Binding a DsbD N-terminal domain-containing protein with a helical minibinder

How can a helical binder grip a surface made largely of loops? This site, on a Bacteroidota thiol:disulfide interchange protein DsbD N-terminal domain-containing protein, mixes greasy side chains with charged ones and exposed backbone. A binder has to cover the nonpolar parts without stranding polar groups away from water.

Target sequence: MNKLAILMITVLMMFCGYSKGQTSNGQVTWECILKRKSPDEGEISMKAKIPQGWHMYALGNSPQSPIKMNFKFQHDKSYELVGKVTQPTPLRKFEKVLGIPVTYFENDVEFSQRIKIKGKNGTIRGTIQFMQCSDEICIPPQDFGFALKIFSL

Starting binder, 69 residues: NEEEEFERNMRKVEVLLEIAKELSKQGKSVEEIKRIAKKLAKEVFDTGDKAPFYYFEVMRRHYKWLEKQ

Backbone model:
């Protein structure tokens, strides 16, 4: 059996194991809700559930790195953003490949965005771009889209 | 589709990893290998916004390999 055939067999075994691990317990998931504080004040809660053995990078890592973590909100006349997305204090490690410190989370985490509510009805539409890794593999940056209804109080 | 694209790109990662190993065996420094791998990744991965991720994966695996040498 030549080296090429051995390499092909090894790659197939890795893909089979990778796919099984990916589908069973490896995906960060999101729960997003609008918390109303008053008729004109609210807070968007964006909670990530991070599987055991995985970590998700935090806000504030270098934009020149391959690390992705950002929140985008579609403009709509029914609301305005107030300030920036906030996060809890993340974990920190030195990333040898990048030569810089990076910040990340290993357990469930809540991000918050304050808003001013400008209308009785409307929809807040956002996209979360995030990146997750385990010790064995990193998943390419992913997008999670959400929509939250604004109702009259 | 995105699953086929990912599998294609991971095969390219493995090829670039073998190149990095060979350069290391020839005595190239890690910094020179990073520069070469970054340049090759820009040419090999046609997924503009994800090319830095695949470069990162090549070098992450290369560092793991170096730790075992």
């Amino acid at each position: 059996m030549n080296k090429l055939a051995i390499l092909m067999i090894t790659v197939l075994m890795m893909f089979c194991g990778y796919s099984k691990g990916q589908t069973s317990n490896g995906q960060v998931t999101w729960e997003c809700i609008l918390k109303r504080k008053s008729p004109d004040e609210g807070e968007i809660s964006m909670k990530a559930k991070i599987p055991q053995g995985w970590h998700m990078y935090a806000l504030g890592n270098s934009p020149q790195s391959p690390i992705k973590m950002n929140f985008k909100f579609q403009h709509d006349k029914s609301y305005e953003l107030v300030g920036k997305v906030t996060q809890p204090t993340p974990l920190r490690k030195f990333e040898k490949v990048l030569g810089i410190p990076v910040t990340y989370f290993e357990n469930d985490v809540e991000f918050s965005q304050r808003i001013k509510i400008k209308g009785k009805n409307g929809t807040i539409r956002g996209t979360i771009q995030f990146m997750q890794c385990s010790d064995e593999i990193c998943i390419p940056p992913q997008d999670f889209g959400f929509a939250l209804k604004i109702f009259s109080l | 589709n995105e699953e086929e694209e990912f599998e294609r790109n991971m095969r390219k990662v493995e090829v670039l990893l073998e190149i990095a190993k060979e350069l290391s065996k020839q005595g190239k420094s890690v910094e020179e290998i990073k520069r070469i791998a970054k340049k090759l990744a820009k040419e090999v991965f046609d997924t503009g916004d994800k090319a830095p991720f695949y470069y990162f994966e090549v070098m992450r695996r290369h560092y793991k390999w170096l730790e075992k040498q």

Every structure and binding outcome here comes from computation, not measurement. Each candidate carries swaps in the binder and is compared with the parent, the best design so far.

1. Is the interaction likely to be reinforced by Phe53 to Trp with Arg60 to Ile? No, it is likely undermined. In the parent's third helix, Phe53 rests on target Met131 and Cys138 through Pro141, while Arg60 hydrogen-bonds to the backbone of target Asp135 and Glu136. Trp may be too bulky, and an Ile side chain cannot make those bonds. With no reliable pose, either could be responsible.

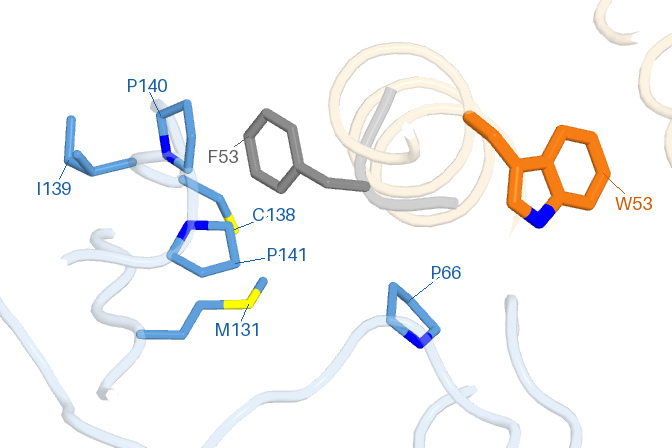
Phe53 to Trp overlaid on the parent's pose near target Met131 and Cys138 through Pro141, with the old side chain gray, the new orange and target residues blue. Here and below, any dashes link polar atoms that lie close in one sampled model; some don't hold up in repeat predictions, and the text doesn't count them.

2. Would you expect Pro52 to Met with Phe56 to Tyr to loosen the binder's hold? Yes, it is predicted to loosen. In helix three, Pro52 only grazes target Pro66, but Phe56 nestles among target Pro66, Glu95, Val97, Leu98 and Met131. A hydroxyl may be unwelcome in that mostly greasy patch, though the pose is uncertain and the swaps are untested separately.

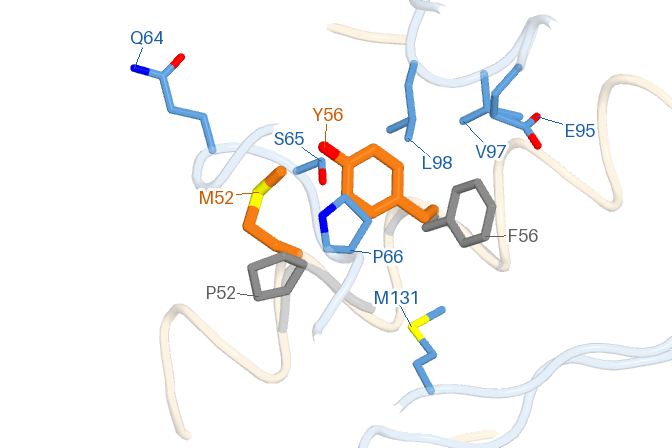
Pro52 to Met and Phe56 to Tyr overlaid on the parent's pose near target Pro66, Val97 and Leu98.

3. Should I expect Met10 to Gln with Phe56 to Val to boost binding? No, expect a decline. Met10, in helix one, has no consistent target contact here. The likelier cause is Val being too small to fill the ring's place, although no dependable pose confirms it.

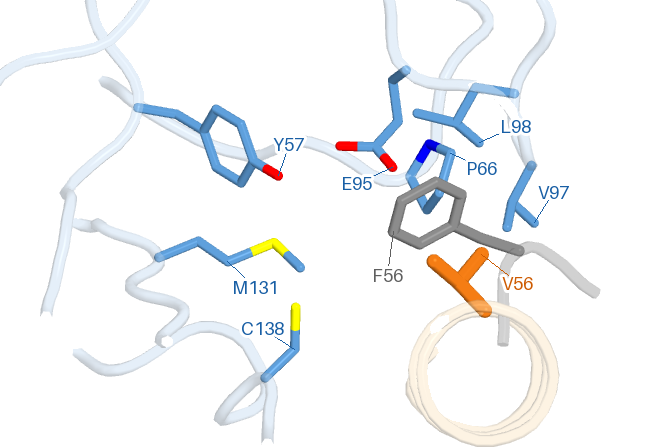
Phe56 to Val near target Pro66, Val97, Leu98 and Met131.

4. How does Phe6 to Thr with Glu57 to Phe stack up against the parent? Behind it in predicted binding. Phe6 in helix one covers target Pro140, and Glu57 in helix three skims target Glu136 through Cys138. Losing one ring or crowding the loop with another might hurt, but the placement is unresolved.

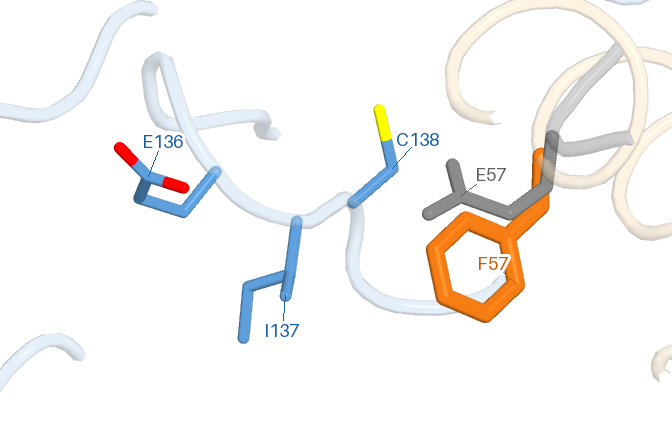
Glu57 to Phe near target Glu136, Ile137 and Cys138.

5. Does Pro52 to Leu hurt or help binding? In this parent, it is predicted to hurt. Proline has only a marginal contact with target Pro66 to lose, and the candidate has no trustworthy pose, so the contacts offer no explanation.

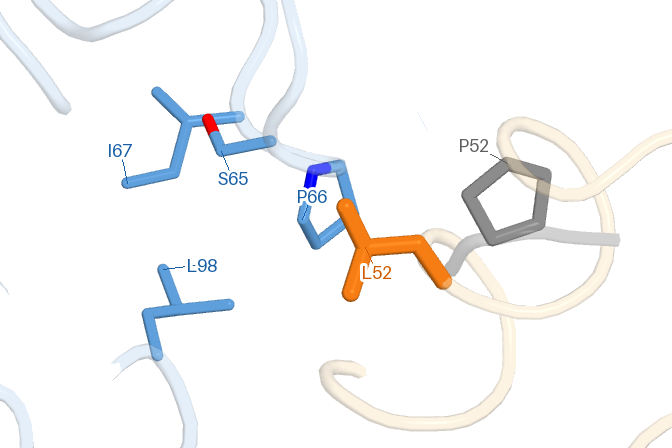
Pro52 to Leu overlaid on the parent's pose near target Ser65 and Pro66.

6. Is the interaction likely to be reinforced by Phe6 to Tyr? No, it is likely left as is. Either ring lies against target Pro140, which binder Tyr54 now also reaches. The hydroxyl seems tolerated without adding anything, and the parent stays.

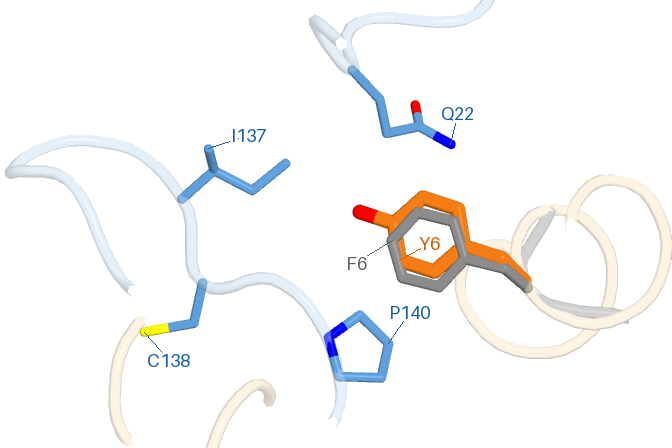
Phe6 to Tyr near target Ile137 and Pro140, with the parent overlaid on the new pose.

7. Would you expect Glu14 to Phe with Lys34 to Met to loosen the hold? Yes, the modelled hold loosens. Glu14 in helix one makes no lasting target contact, whereas Lys34 in helix two hydrogen-bonds to the backbone of target Val97. Met cannot donate that bond, a plausible cause, though the pose is uncertain.

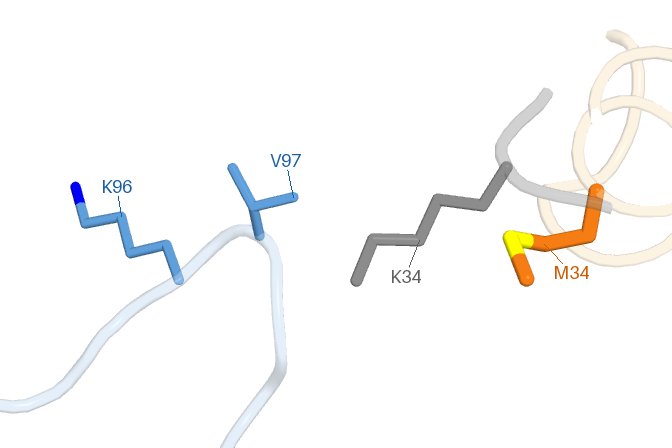
Lys34 to Met overlaid on the parent's pose near target Lys96 and Val97.

8. Should I expect Phe6 to Leu with Tyr63 to His to boost binding? No, expect little change. Phe6 meets target Pro140, and Tyr63 in helix three leans on target Lys96 and Val97. The replacements might cover similar ground, but without a convincing pose the tie is weak evidence of that. The parent stays.

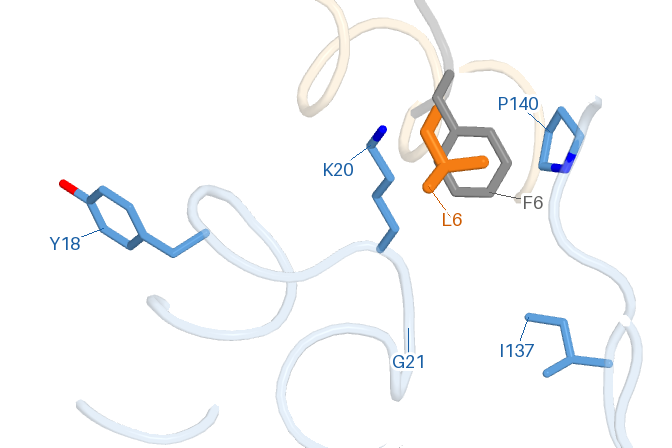
Phe6 to Leu near target Ile137 and Pro140.

9. How does Glu14 to Lys with Phe53 to Leu stack up against the parent? Behind it in computed binding, with no settled pose. Leu probably covers less of target Met131 and the Cys138 loop than the ring does, though the charge reversal at binder position 14 may also count.

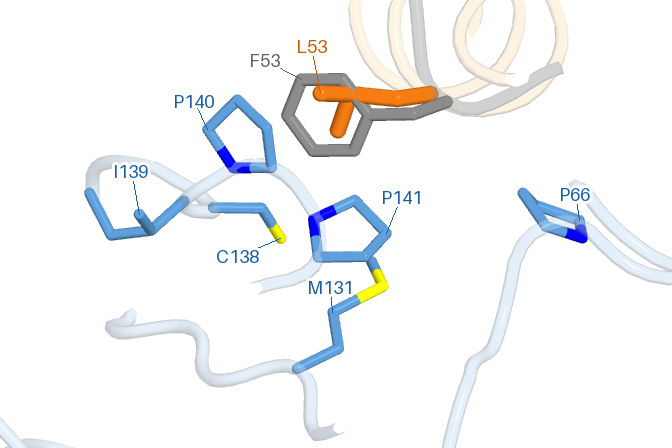
Phe53 to Leu overlaid on the parent's pose near target Met131 and Cys138 through Pro141.

10. Does Glu57 to Gln hurt or help binding? It is predicted to help greatly. Where Glu only skims the loop, Gln sits against target Ile137 and Cys138 and hydrogen-bonds to the Cys138 backbone. The amide can donate a bond and removes a negative charge near target Glu136, both plausible benefits. Binder Lys34 and Arg61 gain bonds to the backbone of target Lys96 and Glu136, respectively, while Arg60 loses its two. This candidate becomes the parent.

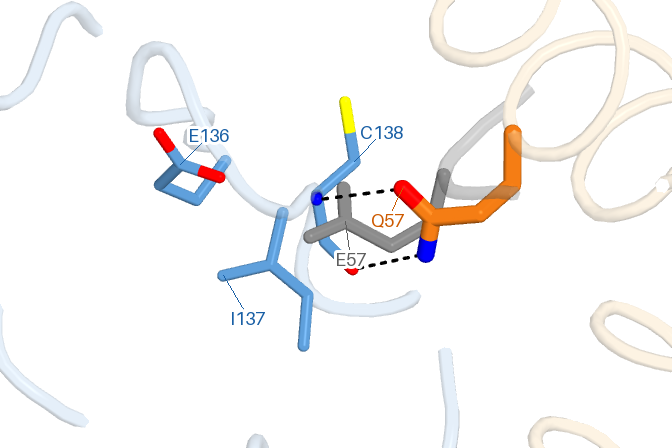
Glu57 to Gln near target Glu136, Ile137 and Cys138.

11. Is the interaction likely to be reinforced by Arg11 to Lys with Glu67 to Asp? Yes, it is likely reinforced. Position 11 in helix one has no regular target contact either way. Glu67, late in helix three, forms a salt bridge with target Lys96 in the starting design but merely brushes it in this parent, as does Asp. The contacts leave the gain unexplained. Both swaps carry forward.

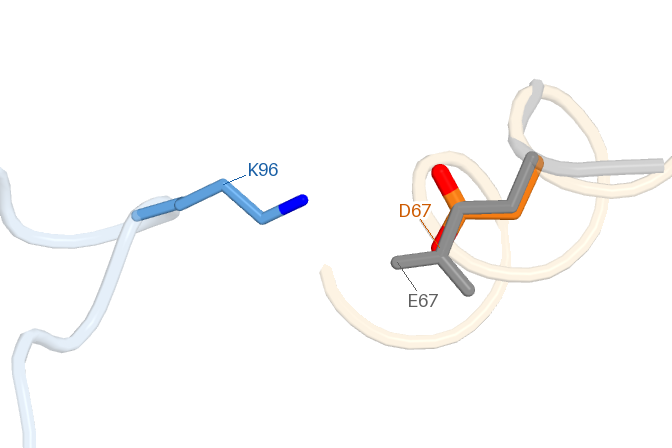
Glu67 to Asp near target Lys96.

12. Would you expect Lys39 to Glu with Pro52 to Leu to loosen the hold? No, the predicted hold tightens greatly. Position 39 in helix two stays clear of the target. Leu52 settles against target Ser65 and Pro66, while binder Gln57 loses contact with target Ile137. The added packing may help, but Leu52 alone fares worse in candidate 5, so any benefit seems to depend on Glu39 or the swaps adopted since. Both carry forward.

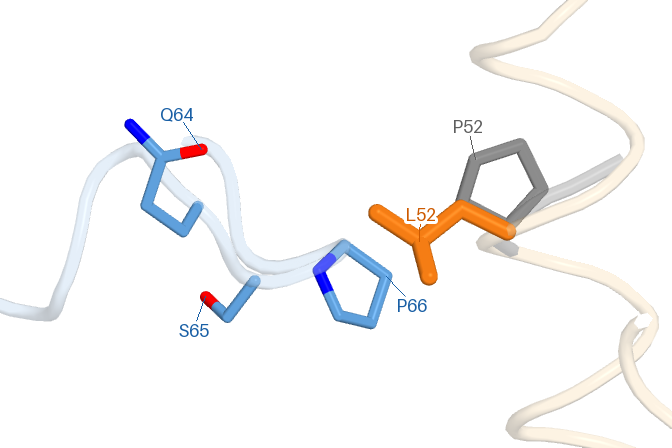
Pro52 to Leu near target Gln64, Ser65 and Pro66.

13. Should I expect Phe53 to Leu to boost binding? No, expect a steep decline, and no reliable pose. This time the swap stands alone, which suggests that the broad ring is needed against target Met131 and Cys138 through Pro141.

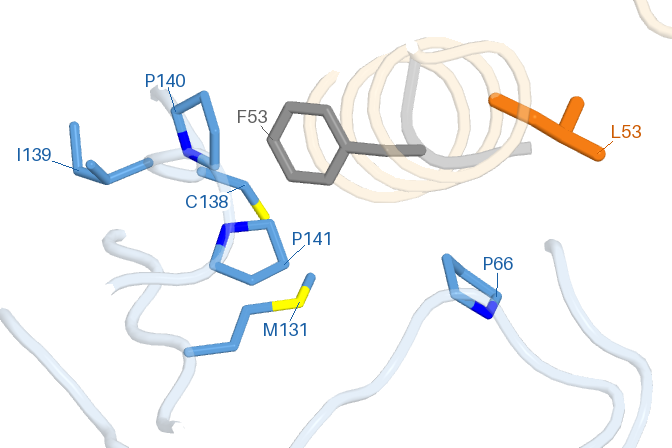
Phe53 to Leu overlaid on the parent's pose near target Met131, Ile139 and Pro140.

14. How does Lys34 to Phe with Tyr54 to Phe stack up against the parent? Far behind in predicted binding. Lys34's bonds to the backbone of target Lys96 and Val97 vanish, and Phe scarcely reaches Val97. Position 54 in helix three loses its faint touch on target Pro140, while binder Phe6 and Met10 slip off target Ile139 and Ile137, respectively. The missing bonds are the likelier cause, consistent with candidate 7, though neither candidate isolates them.

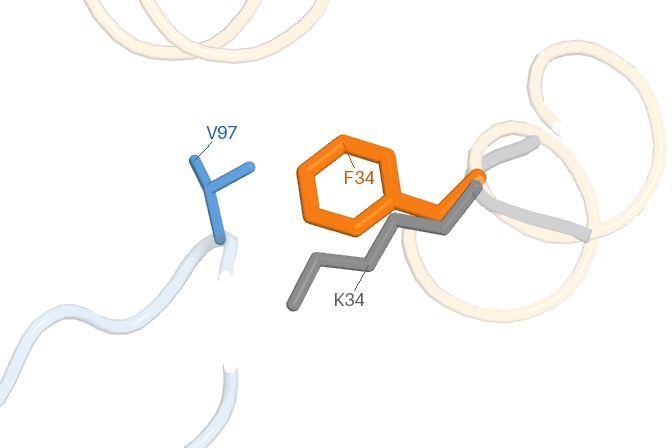
Lys34 to Phe near target Val97, with the parent overlaid on the new pose.

15. Does Met10 to Gln with Arg60 to Ala hurt or help binding? It is predicted to hurt badly. In this parent Met10 rests on target Ile137, and Arg60 bonds to the backbone of target Ser134 while lying against Cys138. Gln is more polar and Ala much shorter, so either may cost a contact, but no firm pose emerges.

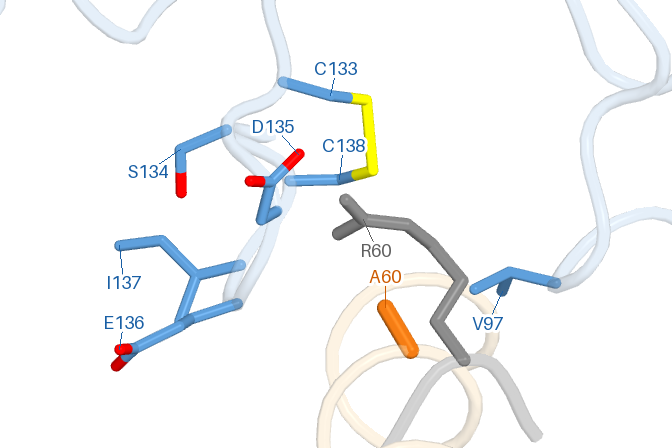
Arg60 to Ala near target Ser134 through Cys138.

16. Is the interaction likely to be reinforced by Leu52 to Lys? No, it is likely left as is. Lys keeps the contact with target Pro66 and trades packing on Ser65 for a bond to the Gln64 backbone, apparently an even exchange. The parent stays.

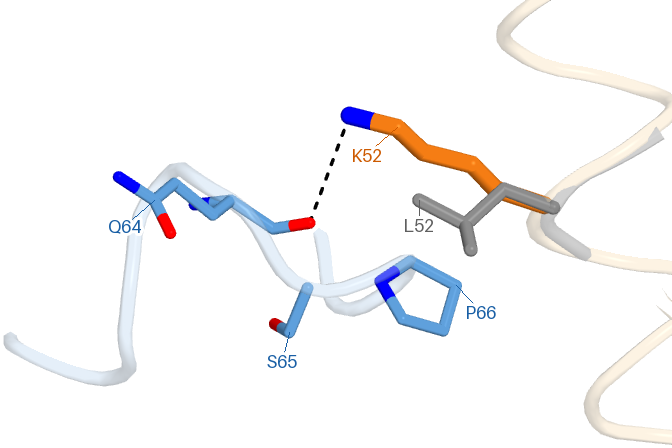
Leu52 to Lys near target Gln64, Ser65 and Pro66.

The best design is candidate 12, which carries Arg11 to Lys, Lys39 to Glu, Pro52 to Leu, Glu57 to Gln and Glu67 to Asp. Its predicted binding far exceeds the start's, and its interface is modelled with confidence.

Final binder: NEEEEFERNMKKVEVLLEIAKELSKQGKSVEEIKRIAKELAKEVFDTGDKALFYYFQVMRRHYKWLDKQ

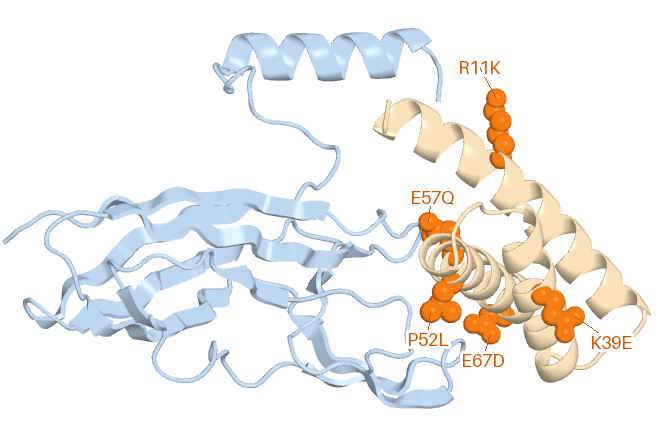
The final complex, with the target pale blue, the binder pale orange and side chains that differ from the start as orange spheres.

What does this target want from a binder? The predictions favor a nonpolar center on helix three: Phe53 against target Met131 and Cys138 through Pro141, and Phe56 against target Pro66, Val97 and Leu98. Around it they favor hydrogen-bond donors that reach the target's backbone, most clearly Gln57 at target Cys138, along with Lys34 at target Lys96 and Val97 and Arg60 at target Ser134. There is more latitude at binder position 52, where Leu or Lys serves in the final background, and position 6 accepts Phe or Tyr in the starting one.

The predictions argue against shrinking Phe53 or keeping an acid at binder position 57. Less firmly, since the evidence comes from paired swaps, they disfavor enlarging Phe53, altering Phe56, or putting nonpolar residues in place of Lys34 and Arg60.